The surface covered by the binder was a largely helical face of a hemerythrin-like domain-containing protein from Oxalobacteraceae, where alanines, valines and leucines lay among charged side chains, beside a loop bearing a tyrosine and a histidine.

Target sequence: MATTSVTPARPRALCAALRHGRKMLCRRIADMAAGPDDMLGRGFAALVAAVEAAFRHEELIMETLGYVHLHEHREENAVVLSALHRVLPDVERGDHMLGRQVLAALDEVLALHRLSGDLALTVATRAPAARARGRAAQATSHVAAHRPHTR

Starting minibinder, 94 residues: MEKLKRLMSEVIAEFPEFDPEELKFFKRLKNAYAFPFTHILGDNLDDEAVAELFREMAKRYKEMRNEGVSKKIAQHEVNKGMGKVFFDKMMARQ

This is the structural model for those sequences.
């Protein structure tokens, strides 16, 4: 009965949504990298918008999961978005080498985001039990005469 | 950006004890952060200072590993440290 009330499917469903969002963005980046330079220049603004939307969605999921490092993760995302907006005009004007460097950097950013997503799942699956253990530990210390439990 | 990447690659080479997974992580960290450091800081970019930050993160990684912290957690903490320092520099410009 208690094991079914833990609802482990919800954290796993949210983690799957995190993975899906990251994979969809990775696929978009790969498609643009494989495409011609002309498409890169014309499509770069749409890519930046897609990155921004993906980061917002990621942050909402991480917030729902209770990821303790969400504040720092938002800061990391803001750095990436700021850099994208600074280079956008140059890529649109034809600096395709810069655009390709950006695509490669985004791949690396998303690989690092996987570490954060995996950690967020770990935190979410343990958070409810930590409060219950704290109260049990307090009650146990009150009954000191039963100390001889050895593990 | 090429100078910064070169300096960061030299830092990675200072740690021959890194196994292939650790090398991949630090190369990934280099490639992910060289882009925003270069383009946000622009003329204010101090390549040597960023490379020193990167060296400090690699040293911190080794310290955590020697204390028994798993590779995954130590990598996450190093990534957070890089991002935090850079975010603070970005906000200081504004």
């Amino acid at each position: 009965m208690a094991t079914t009330s833990v609802t482990p499917a919800r954290p796993r469903a949210l983690c799957a949504a995190l993975r899906h969002g990251r994979k969809m963005l990775c696929r978009r980046i790969a498609d643009m990298a494989a495409g011609p330079d002309d498409m890169l220049g014309r499509g770069f603004a749409a890519l930046v918008a897609a990155v921004e939307a993906a980061f917002r969605h990621e942050e909402l999921i991480m917030e729902t999961l209770g990821y303790v490092h969400l504040h720092e993760h938002r800061e990391e995302n803001a750095v990436v978005l700021s850099a994208l907006h600074r280079v956008l005009p140059d890529v649109e004007r034809g600096d395709h080498m810069l655009g390709r460097q950006v695509l490669a950097a985004l791949d690396e950013v998303l690989a690092l985001h996987r570490l954060s997503g995996d950690l967020a799942l770990t935190v979410a699956t343990r958070a409810p039990a930590a409060r219950a253990r704290g109260r049990a530990a307090q009650a146990t210390s009150h009954v000191a005469a039963h100390r001889p439990h050895t593990r | 950006m090429e100078k910064l990447k070169r300096l960061m690659s030299e830092v990675i080479a200072e740690f021959p004890e890194f196994d292939p997974e650790e090398l991949k992580f630090f190369k990934r960290l280099k490639n992910a952060y060289a882009f925003p450091f270069t383009h946000i800081l622009g003329d204010n970019l101090d390549d040597e200072a960023v490379a020193e930050l990167f060296r400090e993160m690699a040293k911190r990684y080794k310290e955590m590993r020697n204390e028994g912290v798993s590779k995954k957690i130590a990598q996450h903490e190093v990534n957070k440290g890089m991002g935090k320092v850079f975010f603070d520099k970005m906000m200081a410009r504004q």

All structures and outcomes described here were computed predictions, not laboratory measurements. Binder helix 2 lay against target residues including Ala83, Val87, Glu108 and Leu112, while helix 4 reached the target's His69, Glu75, Val79 and Leu119. Each mutant was built on and compared with the baseline, the best design up to that point. Substitutions always refer to the binder.

R93W replaced an arginine in helix 4 that sat close to the target's Arg86. The modelled interface improved, and the mutant became the baseline. The tryptophan formed no stable contact with the target, so the gain probably came from relieving repulsion between two positive charges.

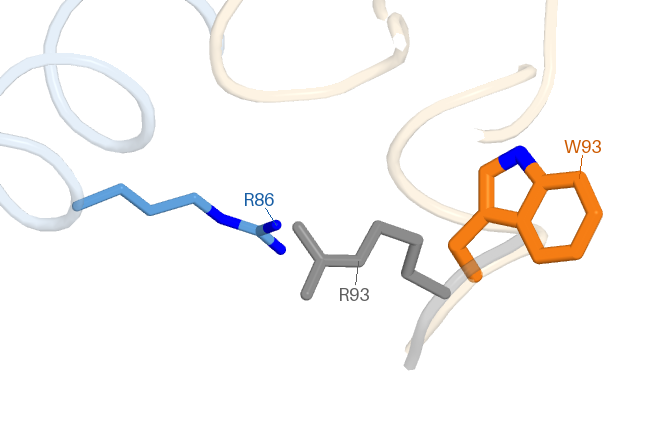
R93W near target Arg86, with the old side chain in gray, the new one in orange and the target residue in blue. Each close-up shows one of several predicted models, with close polar atoms joined by dashes; the discussion ignores those that don't recur across predictions.

A49K+K89L altered one position in helix 3 and one in helix 4, neither in steady contact with the target. Predicted binding was weaker, and the pair was dropped. The new residues made no lasting contacts either, although the binder shifted on the target. The contacts did not explain the loss or show which substitution caused it.

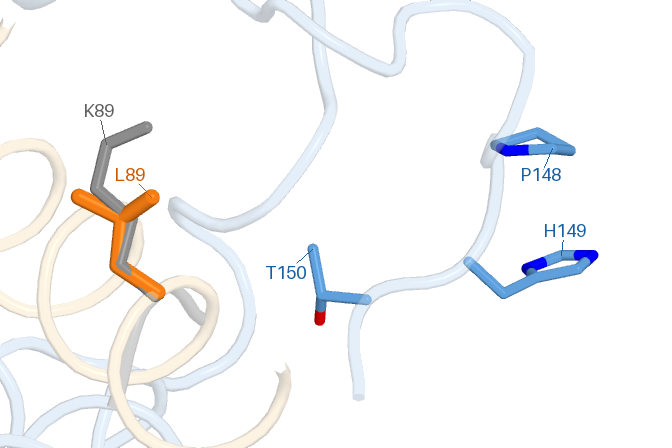
K89L, shown with target Pro148, His149 and Thr150.

F86L exchanged a helix 4 phenylalanine, which rested on target Val79, for a smaller aliphatic residue. Predicted binding became much stronger, and the substitution joined R93W in the baseline. The leucine still met Val79, but the binder moved and its Pro36 lost contact with that valine. Leucine may have allowed a better seating than the bulky aromatic ring did.

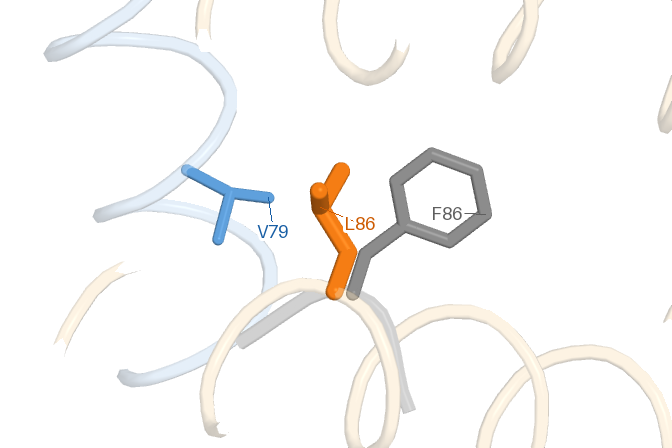
F86L beside target Val79.

H76F removed a helix 4 histidine that hydrogen-bonded to the target's Tyr67 and lay against its His69 and Leu119. The modelled interface was about as good as before, so the baseline stood. Phenylalanine kept the packing but could not form the hydrogen bond, and binder Lys80 lost its hold on target His69. New contacts may have compensated: binder Phe25 reached target Leu115, and binder Lys84 formed a salt bridge with target Glu75.

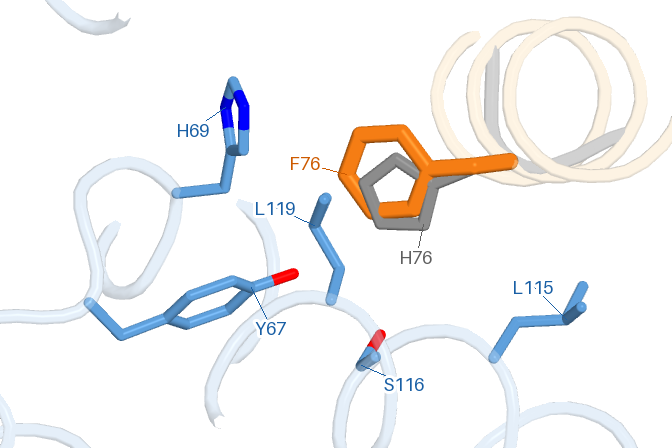
H76F among target Tyr67, His69, Leu115, Ser116 and Leu119, with the old binder superimposed on the new pose.

F87Y added a hydroxyl to a helix 4 ring that covered target Glu75, Ala78 and Val79. Predicted binding scarcely changed, and phenylalanine was retained. Tyrosine covered the same residues, suggesting that the hydroxyl was accommodated but contributed little.

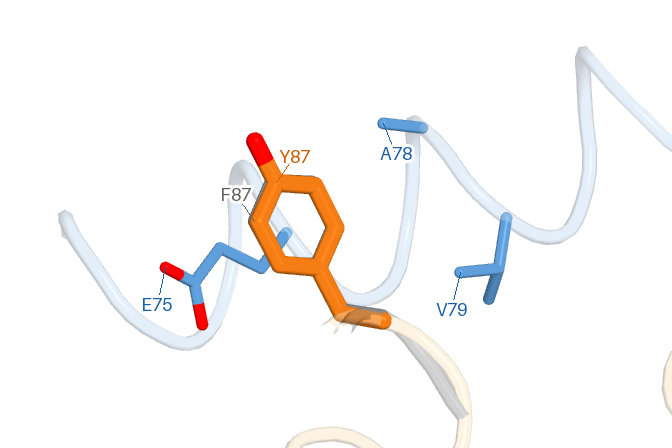
F87Y against target Glu75, Ala78 and Val79.

K72W+F87R replaced that same ring together with a helix 4 lysine that touched target Leu115. The modelled interface deteriorated, and neither substitution was kept. The tryptophan lay on target Asp118, Leu119 and Thr122, while the arginine formed salt bridges with target Glu75 and Glu76 but left Ala78 and Val79. Hydrogen bonds also rearranged: binder Asn79 lost target Glu76, binder Lys80 switched from target His69 to Tyr67, and the backbone of binder Ile40 engaged target Arg86. The salt bridges may not have repaid the lost nonpolar packing, though the tryptophan could equally have been responsible.

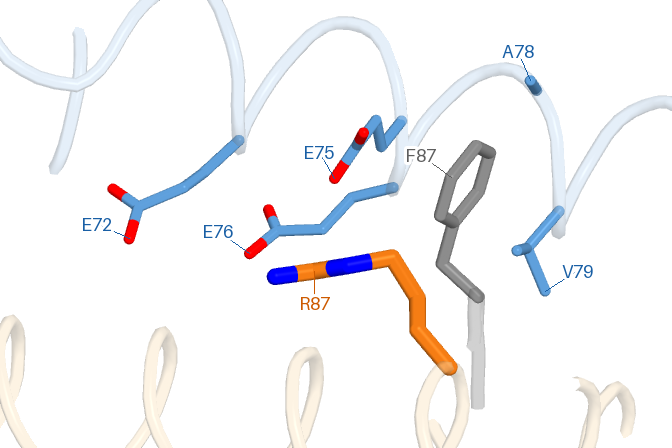
F87R with target Glu72, Glu75, Glu76, Ala78 and Val79.

K80N shortened a helix 4 side chain that hydrogen-bonded to target His69 and leaned on both it and Glu72. Predicted binding held steady, and the baseline was unchanged. The binder shifted, and the asparagine touched only Glu72. The bond to His69 therefore seemed dispensable, as hydrogen bonds often are when water can replace them.

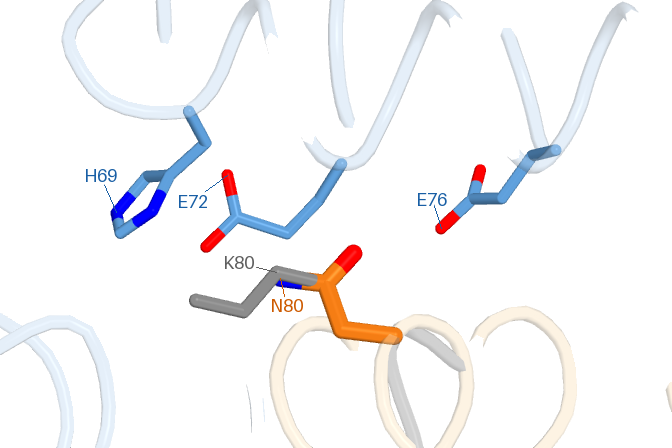
K80N with target His69, Glu72 and Glu76, the old binder overlaid on the new pose.

Y33E placed an acid in helix 2, where a tyrosine had only grazed target Glu76 and Leu112. The modelled interface neither improved nor deteriorated appreciably, and tyrosine stayed. The glutamate found no steady partner. Elsewhere, gains and losses may have balanced: among other changes, binder Leu29 left target Leu112, while the backbone of binder Ile40 gained a hydrogen bond to target Arg86.

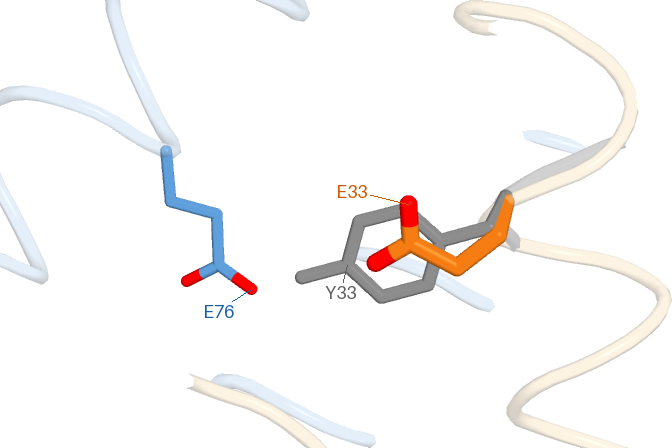
Y33E near target Glu76, with the old binder superimposed on the new pose.

H39A+W93M changed a helix 2 histidine that rested on target Val87, along with the tryptophan introduced earlier, which had no stable target contact. Predicted binding was stronger, and both substitutions entered the baseline alongside F86L. The alanine sat against target Ala83, and the methionine just brushed target Arg86. A small nonpolar residue plausibly fitted this patch better, while methionine kept position 93 uncharged, but their contributions could not be separated.

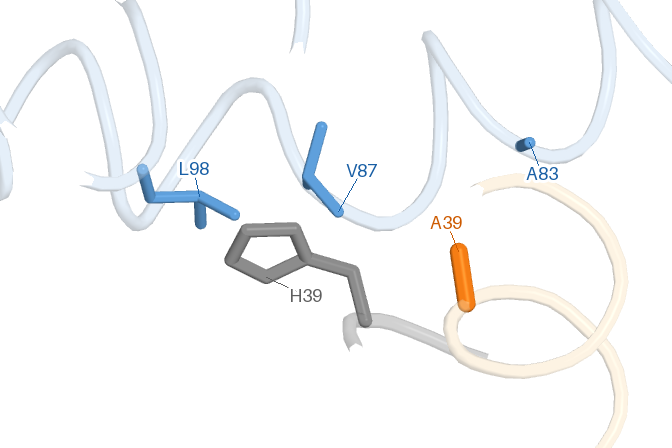
H39A with target Ala83, Val87 and Leu98.

K72M+F87Y revisited the lysine on target Leu115 and the phenylalanine over target Glu75, Ala78 and Val79. There was no clear change in predicted binding, and the pair was set aside. The methionine contacted target Leu119 instead, and tyrosine again preserved the ring's contacts. Since F87Y alone had been neutral on an earlier baseline, the charge at binder position 72 probably mattered little.

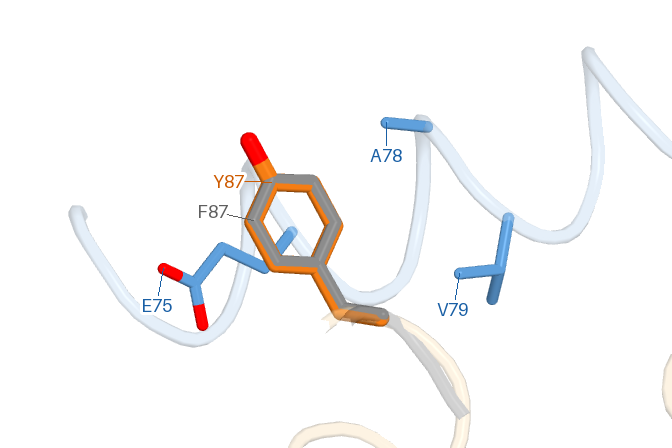
F87Y beside target Glu75, Ala78 and Val79.

L86I moved the branch point of the helix 4 side chain resting on target Val79. The modelled interface was comparable, so leucine remained. Isoleucine also met Val79, and binder Pro36 regained that valine as binder Ile40 lost target Ser82. The similar result for the two isomers suggested that moderate size and aliphatic character mattered more than exact shape.

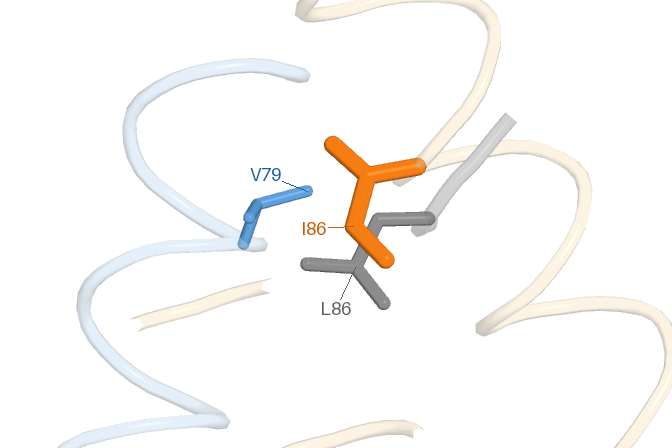
L86I against target Val79.

Y33F+K80R made conservative changes to the tyrosine that skimmed target Glu76 and Leu112 and the lysine that contacted target His69 and Glu72. Predicted binding stayed level, and neither was adopted. The phenylalanine only grazed Leu112, while the arginine kept the lysine's contacts and added a salt bridge to Glu72. The cost of stripping water from the charges may have offset their attraction.

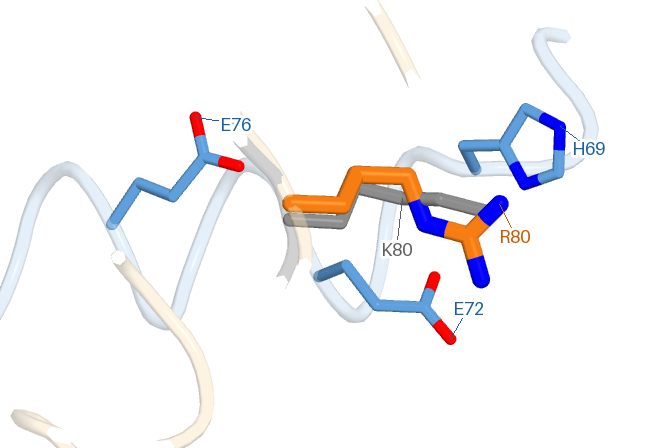
K80R with target His69, Glu72 and Glu76.

H76F was made again on the newer baseline, where the histidine hydrogen-bonded to target Tyr67 and touched target His69, Leu115, Ser116 and Leu119. It made little difference to predicted binding, and histidine was kept. Phenylalanine contacted only His69 and Leu119, and binder Lys80 lost its hydrogen bond to target His69. The contacts did not reveal why these losses were tolerated.

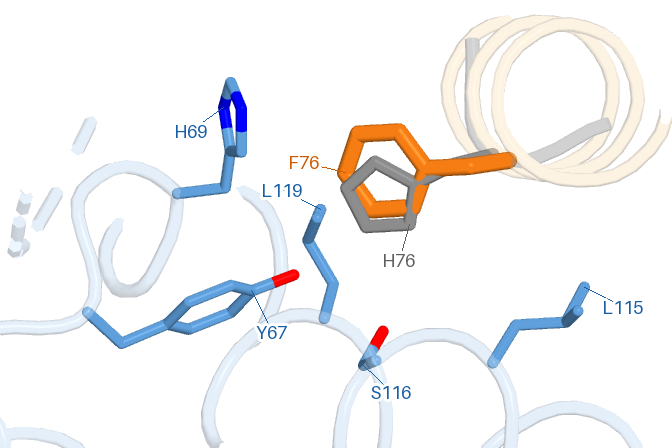
H76F with target Tyr67, His69, Leu115, Ser116 and Leu119, the old binder overlaid on the new pose.

F35M replaced a helix 2 ring lying on a nonpolar patch formed by target Ala83, Leu84, Val87, Val102 and Ala105. The modelled interface fared about the same, leaving the baseline in place. Methionine reached Ala83, Val102 and Ala105, and binder Pro36 picked up a contact with target Ala83. A flexible hydrophobic chain apparently covered enough of the patch.

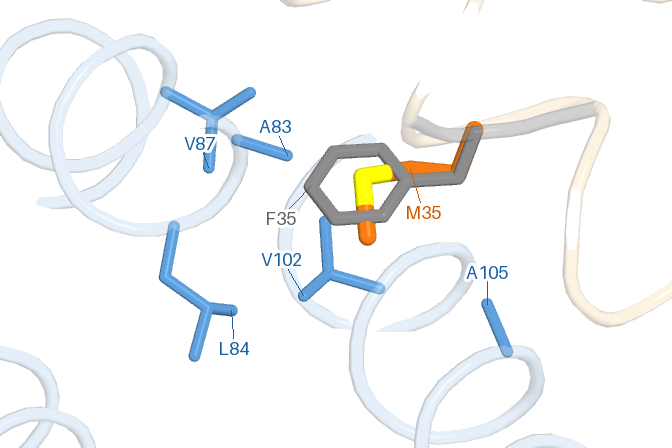
F35M among target Ala83, Leu84, Val87, Val102 and Ala105.

R28N+F87N altered both contacting helices. The helix 2 arginine had formed a salt bridge with target Glu108 and lain along it, Ala111 and Leu112, while the phenylalanine had covered target Glu75, Ala78 and Val79. Predicted binding was essentially unchanged, and the pair was not carried forward. Binder Asn28 hydrogen-bonded to the side chain and backbone of Glu108 and touched Leu112, against which binder Tyr33 now also settled. Binder Asn87 retained Glu75 and Val79. The new contacts may have made up for those lost, although opposing effects of the two substitutions could not be excluded.

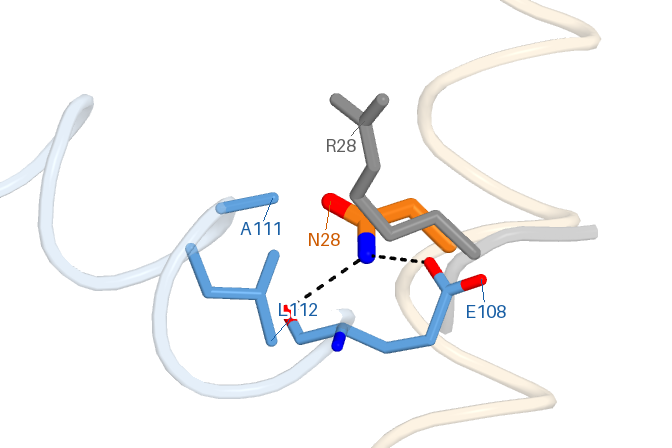
R28N with target Glu108, Ala111 and Leu112.

The best design overall was H39A+F86L+R93M relative to the start. Its interface was modelled with confidence, and its predicted binding was much stronger than that of the starting minibinder.

Final sequence: MEKLKRLMSEVIAEFPEFDPEELKFFKRLKNAYAFPFTAILGDNLDDEAVAELFREMAKRYKEMRNEGVSKKIAQHEVNKGMGKVLFDKMMAMQ

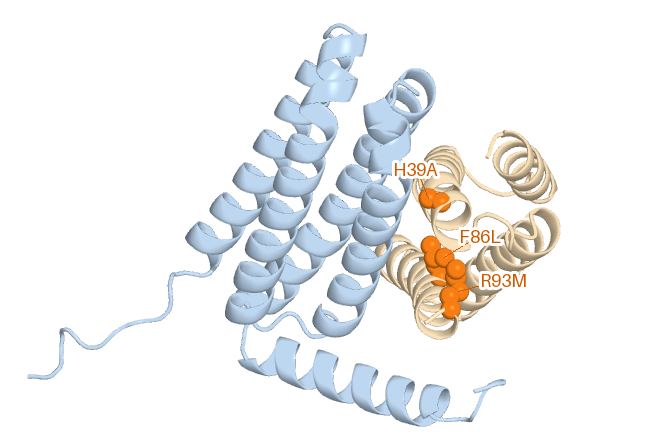
The final complex, with the target in pale blue, the binder in pale orange and side chains that differ from the start as orange spheres.

The predictions favored a binder that covered the target's nonpolar patches with side chains of suitable size. The clearest preference was at binder position 86, facing target Val79, for leucine or isoleucine over phenylalanine. An uncharged residue was favored at binder position 93, near target Arg86, and alanine at position 39 was favored in combination with Met93. Hydrophobic residues carried much of the remaining interface: binder Phe35, replaceable by methionine, covered the patch around target Ala83 and Val102, binder Ile40, Phe87 and Met90 surrounded target Val79, and binder Phe25 and Ala32 met target Leu112 and Val109, respectively.

Binder Arg28, His76, Asn79, Lys80 and Lys84 supplied polar contacts, although mutants changing positions 28, 76 and 80 were tolerated, and added salt bridges brought no evident gain. The predictions argued against phenylalanine at binder position 86 and a positive charge facing target Arg86. They also disfavored A49K+K89L and K72W+F87R, each judged only as a pair.